The target is an Fe-S oxidoreductase from an unclassified Planctomycetota bacterium, and the sequence used here may be just one domain of it.

Target sequence: MAGRRSQEDYRREPPWYEDGLRFTCTQCCQCCTGPPGYVWLSSGELGRIARFFGLSPAAFARQYCREVGRRVSLKEQTNGDCVLLTPAGCGVYPVRPAQCRTFPFWRDNIRSRQSWEAAAERCPGIGRGRLYAWQEIERIAAERWYT

The binder is a 75-residue helical miniprotein that starts as: GMTEQEKINEYYEKRIRRLLVGRAQLLARRPGITPEEIVRRLREYKETYPEDFGDSPENAERAERIIAEIREELQ

The predicted pose of the binder on its target:
Amino acid sequence: MAGRRSQEDYRREPPWYEDGLRFTCTQCCQCCTGPPGYVWLSSGELGRIARFFGLSPAAFARQYCREVGRRVSLKEQTNGDCVLLTPAGCGVYPVRPAQCRTFPFWRDNIRSRQSWEAAAERCPGIGRGRLYAWQEIERIAAERWYT
Amino acid sequence: GMTEQEKINEYYEKRIRRLLVGRAQLLARRPGITPEEIVRRLREYKETYPEDFGDSPENAERAERIIAEIREELQ
Repeated sequence: MAGRRSQEDYRREPPWYEDGLRFTCTQCCQCCTGPPGYVWLSSGELGRIARFFGLSPAAFARQYCREVGRRVSLKEQTNGDCVLLTPAGCGVYPVRPAQCRTFPFWRDNIRSRQSWEAAAERCPGIGRGRLYAWQEIERIAAERWYT
Repeated sequence: GMTEQEKINEYYEKRIRRLLVGRAQLLARRPGITPEEIVRRLREYKETYPEDFGDSPENAERAERIIAEIREELQ
């Protein structure tokens, strides 16, 4: 153990965001709109959202979720927007799924400066608000949100 | 232009309104839910997640005013 070079040593290059990235959620909800996709729910998240909404997990799953293979996703409205989106915003904001809570610090968005700038085109909170240190960004990006 | 205090006030007004109206709109989709139950859940939300609301006396008053507006709109 001691003295052995680990996979971490050989993977360690400074991230392009080593000086940190600024972000604050303005609740614009643009991340809840757009092309159809999946918002994955763990069973724990489904239960918490159901409770927050005032439904049993089974009733919430039946009305607001769809099965995709062995996984569960929130449904979409006819226009492709998240089923829990309202004209005023996300109706379950404080208990939103980890996928939604960890945006914009997804691996795909932070892979390069170009990816980050592309995310900023849809999210006015990118580049504003508090500074997230790169170590915090790495922890958020490592969070899994489909199990 | 706007002063810094006015910018802060506008930020919290918009944020708190979105949180409360968004939850009320989602709750209103439930069959048979009453305005009284919606208001009760809005107050519970405010009390349970004070950091989302800025956790200050000014923002608590702002939230109660917005809840009262929502109650009137539900009638």

The site on the target combines a helix end around Phe52 and Phe53, a loop running from Val83 to Val95, and a nearby loop bearing Gln27. It offers aromatic rings, small side chains and exposed backbone. The binder lays its first helix across this surface, with support from its second helix and its loops. All structures and binding outcomes here are computed, not measured. Each step makes one change to the working design, the best one so far.

The first step is D52F, at a binder loop aspartate that only grazes the target's Pro94. If we swap in this variant, does the binder hold the target any differently? Yes, its predicted hold is far weaker, and no reliable bound arrangement emerges. So faint an original contact does not explain the loss. Asp52 stays.

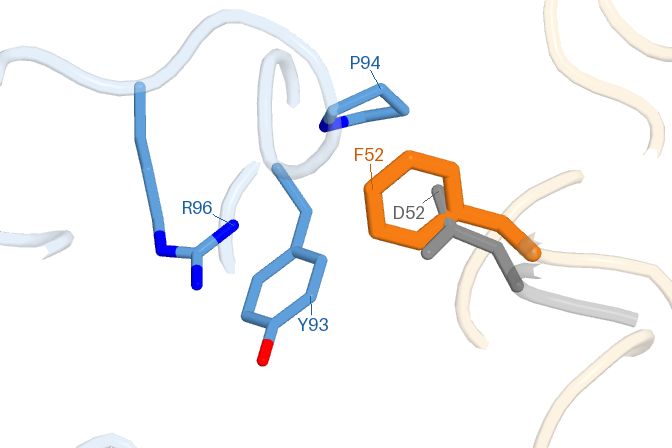
The D52F change near the target's Tyr93, Pro94 and Arg96, with the old side chain gray, the new one orange and target residues blue. These views use one predicted model apiece and draw its polar contacts as dashes; a bond that most other predictions lack is treated as absent in the text.

Arg15, on the binder's first helix, lightly brushes the target's Cys25, Gln27 and Tyr93. Would the R15K variant outcompete the working design? No, it is predicted to lose, and its placement on the target is uncertain. Lysine keeps the positive charge, so arginine's reach or flat guanidinium group may matter, though such light contacts give little evidence. Arg15 is kept.

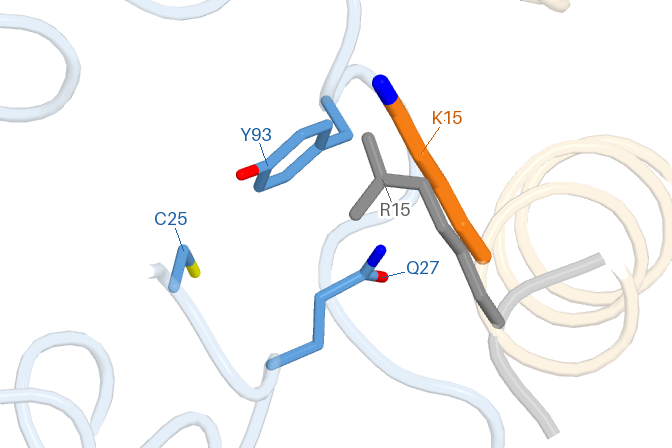
R15K beside the target's Cys25, Gln27 and Tyr93.

Leu27, farther along that helix, just reaches the target's Phe53. How should the L27F variant rank against the working design? Far below it in predicted binding, with no dependable docked structure. A rigid ring might crowd the interface or disturb the binder's own fold, but the contacts cannot say which. The leucine remains.

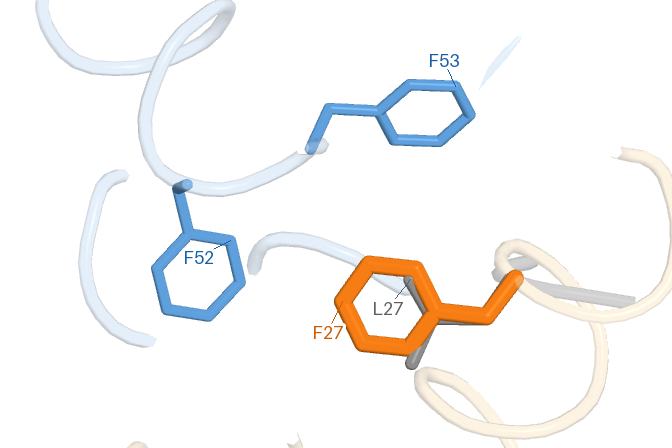
L27F near the target's Phe52 and Phe53.

The binder's Gln25, also on the first helix, lies against the target's Thr86, Pro87 and Ala88, hydrogen-bonding to Thr86 and the Ala88 backbone. Does Q25I alter the binder's grip? Yes, the predicted grip weakens, and the binder finds no clear position. A short, branched, nonpolar side chain may suit this partly polar loop less well than a long, flexible one. Gln25 stays.

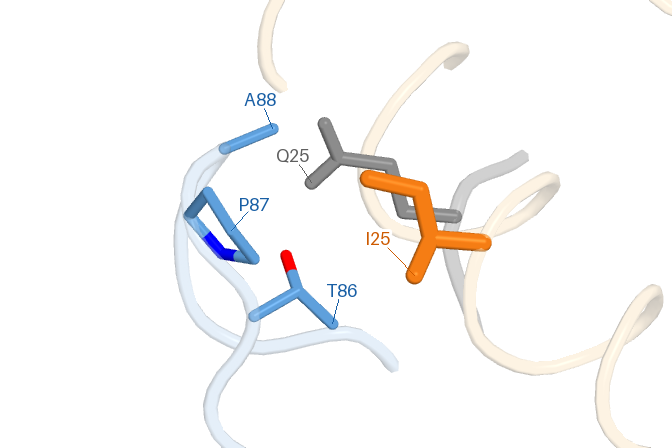
Q25I beside the target's Thr86, Pro87 and Ala88.

Arg30, in the loop after the binder's first helix, rests on the target's Phe53 and Gly54 and hydrogen-bonds to the backbone of both. Would R30L beat the working design? Yes, it is predicted to. Leu30 gives up those bonds and nestles against the target's Phe53 and Leu55, while the binder's Leu26 loses touch with the target's Leu84. Covering a hydrophobic patch is probably worth more here than polar bonds that water can also supply. R30L joins the working design.

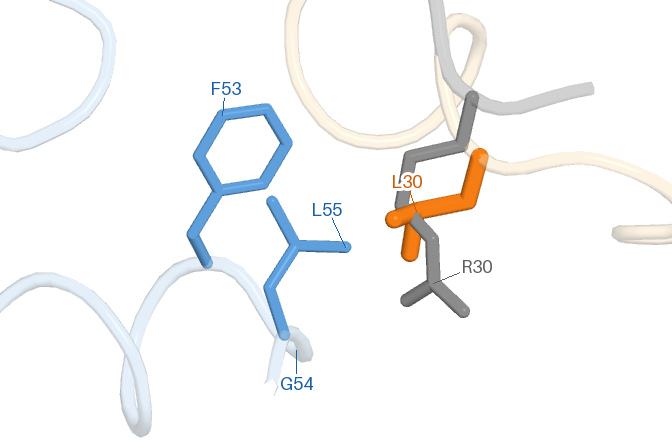
R30L with the target's Phe53, Gly54 and Leu55.

Arg23, on the binder's first helix, leans on the target's Phe52 and hydrogen-bonds to its backbone. Where does R23E rank? Far below the working design in predicted binding, without a trustworthy bound structure. Glutamate cannot donate a hydrogen bond to a backbone carbonyl, and its negative charge is probably unwelcome at a helix end where carbonyl oxygens are exposed. The change is dropped.

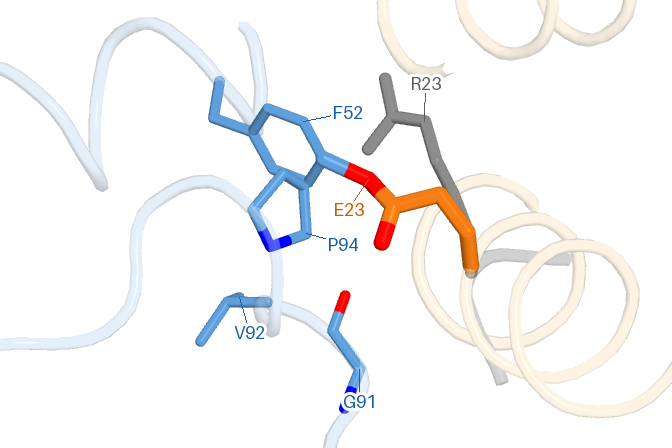
R23E among the target's Phe52, Gly91, Val92 and Pro94.

Tyr45, on the binder's second helix, contacts the target's Phe52 and Pro94. With Y45I swapped in, does the binder hold on differently? Yes, it is predicted to lose much of its hold, and no convincing complex forms. Aromatic rings sit well against both phenylalanine and proline, and isoleucine likely lacks the reach and broad face to span them. Tyr45 is retained.

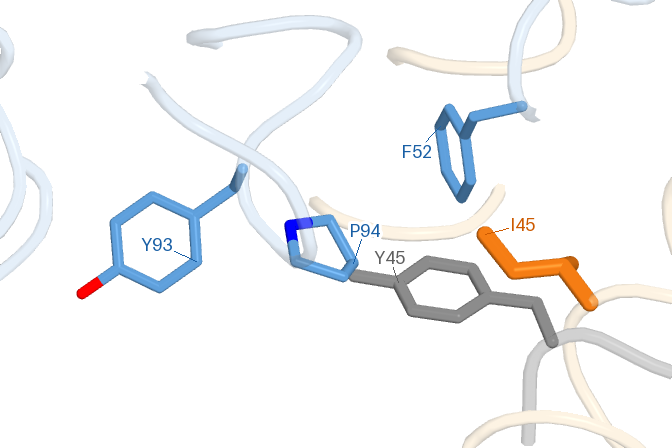
Y45I near the target's Phe52, Tyr93 and Pro94.

Gly22, in the binder's first helix, makes only glancing contact with the target's Thr86, Ala88 and Gly91. Would G22A outcompete the working design? Yes, and by a wide predicted margin. The new methyl group tucks against the target's Ala88 and Gly89, although the binder's Arg18 loses a hydrogen bond to the target's Gln27 backbone. The methyl probably fills a small gap, and alanine also favors a helix more than glycine does. G22A is carried forward.

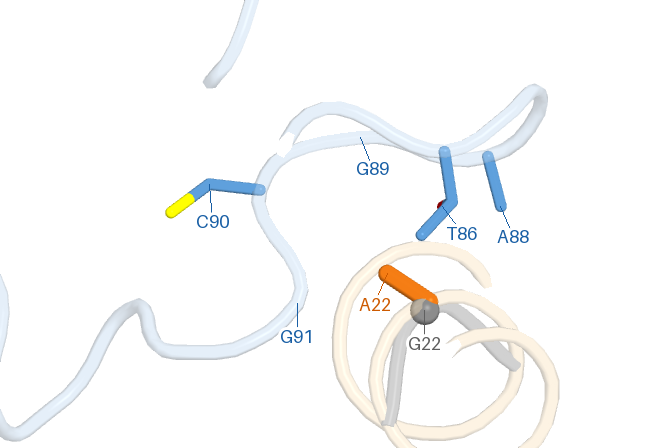
G22A facing the target's Thr86, Ala88, Gly89, Cys90 and Gly91.

In this working design, the binder's loop residue Asp52 rests against the target's Tyr93. How should D52Y be ranked? About level in predicted binding. The tyrosine touches the target's Tyr93 and Pro94. The binder's Arg18 regains its bond to the Gln27 backbone and its Tyr49 reaches Val95, but its Leu19 leaves Gln27. Added contacts evidently need not add predicted strength. Why tyrosine is tolerated when phenylalanine was not is unclear, since both the hydroxyl and the surrounding design differ. Asp52 stays.

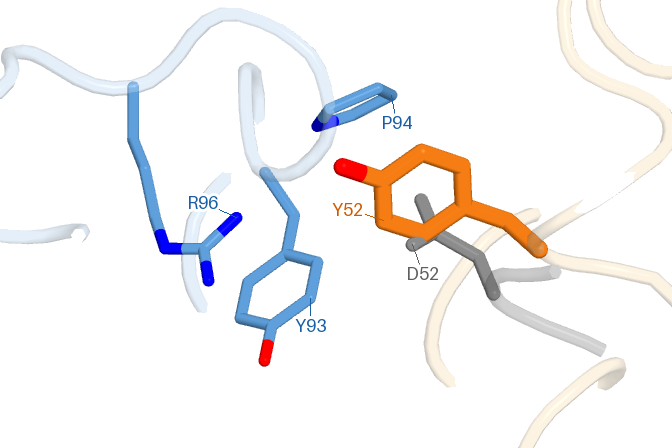
D52Y near the target's Tyr93, Pro94 and Arg96.

The binder's Leu30 covers the target's Phe53 and Leu55. Does L30Q make a difference to its hold? Yes, the predicted hold is much weaker. Gln30 hydrogen-bonds to the Phe53 backbone but no longer covers either side chain, and the binder's Arg18 shifts its backbone bond from the target's Thr26 to Ala88. Both polar residues tried at position 30 bond to backbone and both trail leucine, which suggests that hydrophobic contact is what counts. Leu30 is kept.

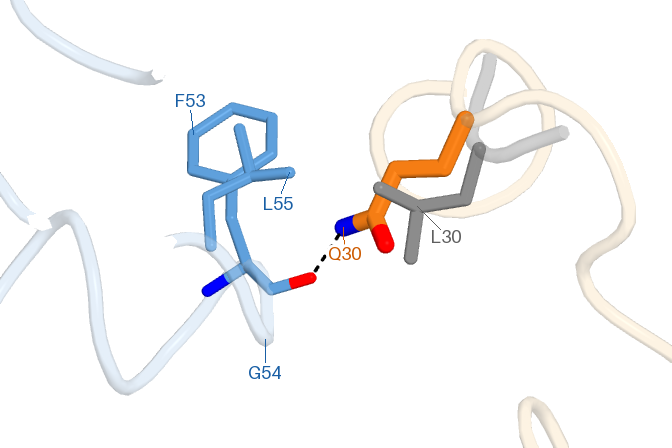
L30Q with the target's Phe53, Gly54 and Leu55.

The binder's Ala22 sits against the target's Ala88 and Gly89. Could A22L outcompete the working design? No, it is predicted to lose heavily, and the binder cannot be placed with confidence. The target's loop passes close to the helix here, so leucine probably forces the two apart. Ala22 remains.

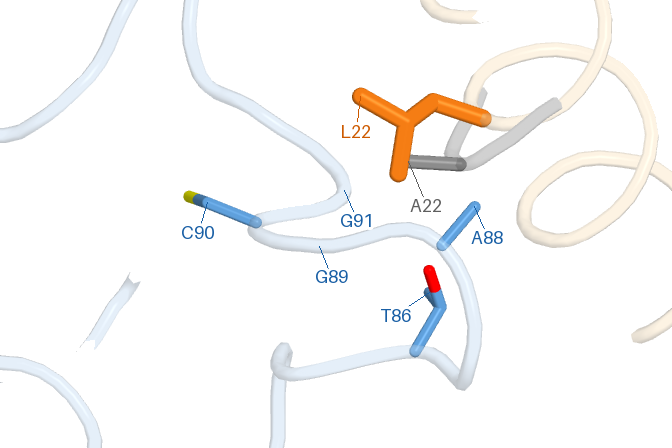
A22L facing the target's Thr86, Ala88, Gly89, Cys90 and Gly91.

Arg18, on the binder's first helix, hydrogen-bonds to the backbone of the target's Thr26. Where should R18I stand? Roughly level with the working design in predicted binding. Ile18 cannot make that bond and leans on the target's Gln27 instead. Arg18 switches partners from one variant to another, so its bond is probably a loose one that a nonpolar contact can replace. The arginine stays.

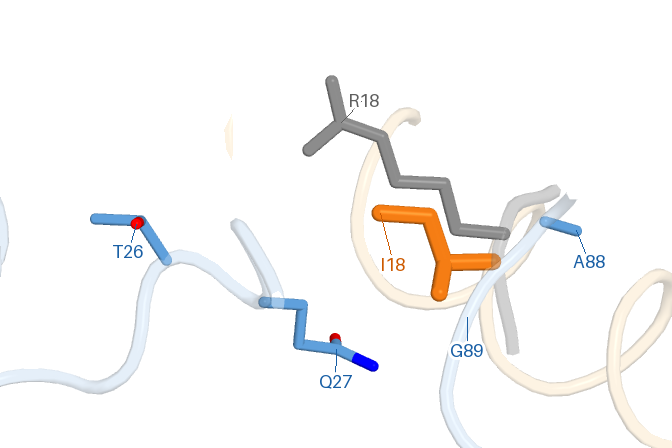
R18I near the target's Thr26, Gln27, Ala88 and Gly89.

Glu6, early in the binder's first helix, has no lasting contact with the target. If we swap in E6D, does the binder hold on any differently? Not really; predicted binding is much as before. Asp6 also stays clear of the target, and shortening a distant side chain while keeping its charge probably leaves the interface undisturbed. Glu6 is left in place.

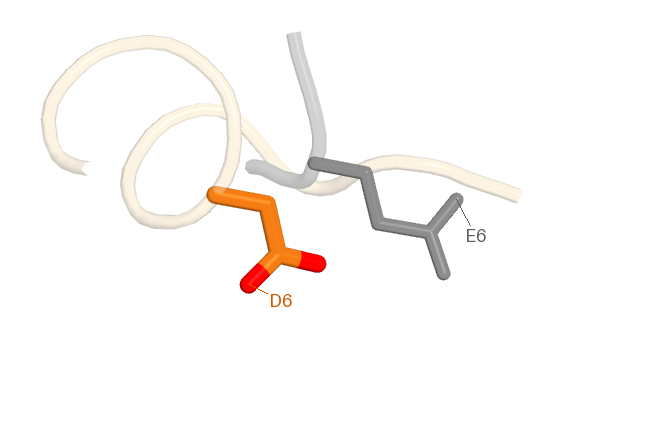
E6D, with no target residue close enough to be drawn.

Back at the binder's Ala22, against the target's Ala88 and Gly89, would A22V outcompete the working design? No, it is predicted to fall far behind. Val22 keeps both contacts and adds Gly91, but the binder's Leu19 loses the target's Gln27 and Tyr93, and its Arg18 trades the Thr26 backbone for bonds to Gln27 and the Ala88 backbone. The extra bulk seems to nudge the helix out of position. Taken with glycine and leucine, this suggests room for a methyl group and little more. Ala22 stays.

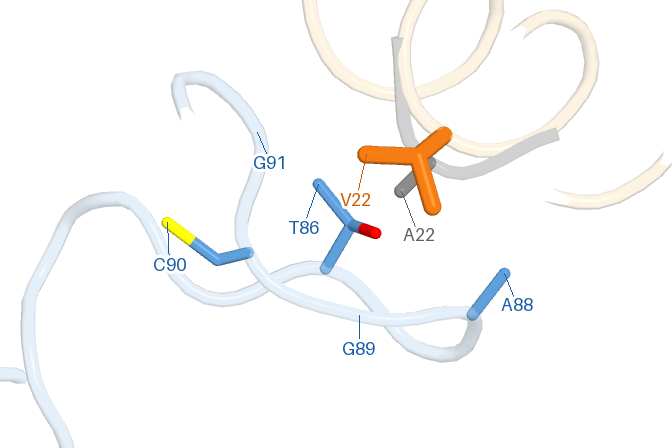
A22V facing the target's Thr86, Ala88, Gly89, Cys90 and Gly91.

The binder's Arg23 still lies on the target's Phe52 and bonds to its backbone. How should R23Y rank against the working design? Above it in predicted binding. Tyr23 preserves both interactions. Elsewhere, the binder's Arg18 gains a bond to the target's Gln27 backbone, and its Leu26 loses contact with Thr86. Tyrosine's hydroxyl can donate a hydrogen bond as arginine does, while its ring likely makes a better partner for phenylalanine. R23Y enters the working design.

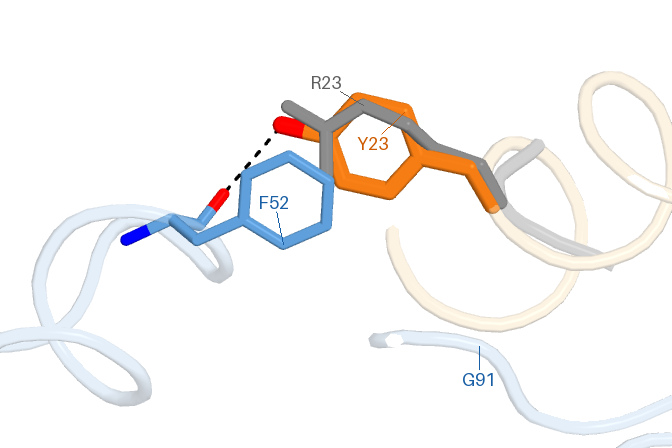
R23Y beside the target's Phe52 and Gly91.

Tyr49, in a binder loop after the second helix, touches the target's Phe52 and Pro94. Does Y49V change the binder's grip? Not appreciably, by prediction. Val49 keeps Pro94 and lets go of Phe52. The binder's Tyr23 and Tyr45 already contact that ring, which may make this contact dispensable. Tyr49 is retained.

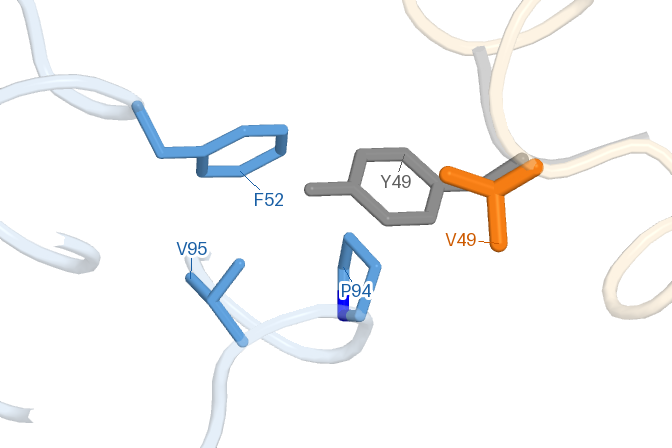
Y49V near the target's Phe52, Pro94 and Val95.

The binder's Tyr23 lies against the target's Phe52 and hydrogen-bonds to its backbone. Would Y23M outcompete the working design? No, it is predicted to lose badly. Met23 still touches Phe52 but makes no hydrogen bond. The binder's Leu26 picks up the target's Leu84 and Thr86, while its Arg29 slips off Phe53. Arginine and tyrosine can donate a bond and glutamate and methionine cannot, so that ability probably matters at this position. Tyr23 stays.

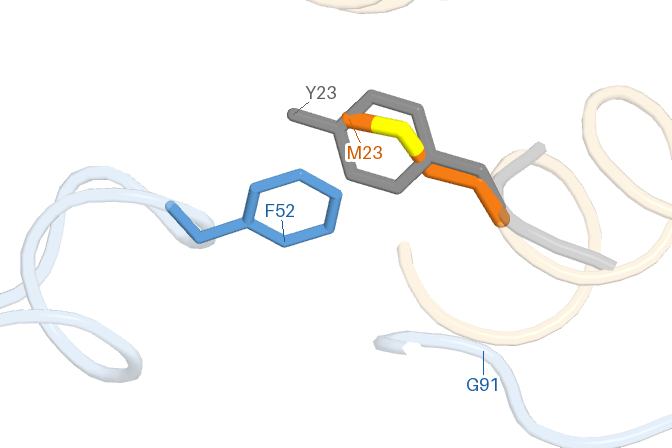
Y23M beside the target's Phe52 and Gly91.

The binder's Gln25 rests on the target's Thr86 and Pro87, with hydrogen bonds to Thr86 and the Ala88 backbone. How should Q25R be ranked? About level with the working design in predicted binding. Arg25 keeps the contact with Thr86 and Pro87 but neither bond. Those bonds therefore look dispensable, and isoleucine's earlier loss may owe more to its shape or nonpolar character. Gln25 is kept.

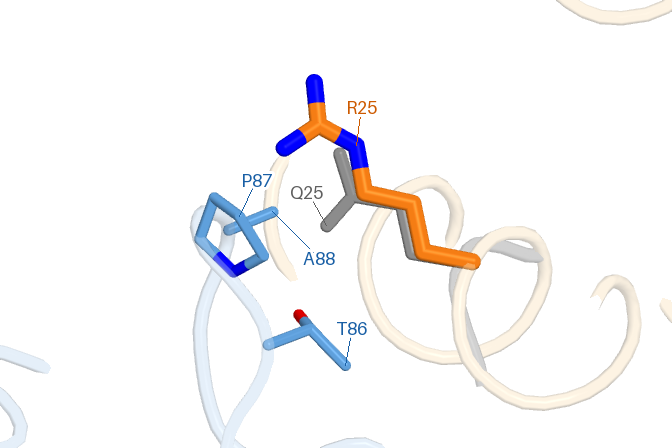
Q25R beside the target's Thr86, Pro87 and Ala88.

The best design overall carries R30L, G22A and R23Y. It is predicted to bind far better than the starting design, with a confidently modelled interface.

Final sequence: GMTEQEKINEYYEKRIRRLLVAYAQLLARLPGITPEEIVRRLREYKETYPEDFGDSPENAERAERIIAEIREELQ

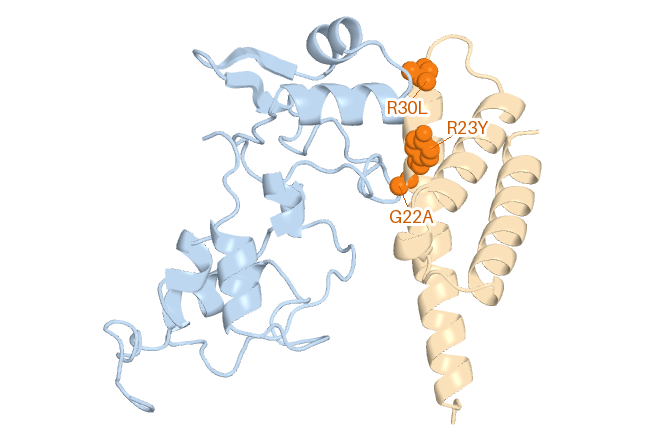
The whole final complex, with the target pale blue, the binder pale orange and the side chains that differ from the start as orange spheres.

For this target, the predictions favor a helix fitted closely to the loop around the target's Ala88 and Gly89, with hydrophobic cover for its Phe52, Phe53, Leu55 and Pro94. On the binder, they favor alanine at 22, a hydrogen-bond donor with a flat face at 23, preferably tyrosine, and a nonpolar side chain such as leucine at 30. They also favor keeping the aromatic Tyr45 and a long polar residue at 25. The binder's Leu19, Val21 and Leu26 add nonpolar contact, and its Arg29 and Arg41 bond to target backbone, though none of these was varied. Positions 6, 18 and 49 tolerate the substitutions tried.

The predictions disfavor glycine or anything bulkier than alanine at binder position 22, side chains unable to donate a hydrogen bond at 23, polar residues at 30, and isoleucine at 25 or 45. Lysine at 15 and phenylalanine at 27 or 52 also fare poorly, so even a lightly touching position may not be free to change.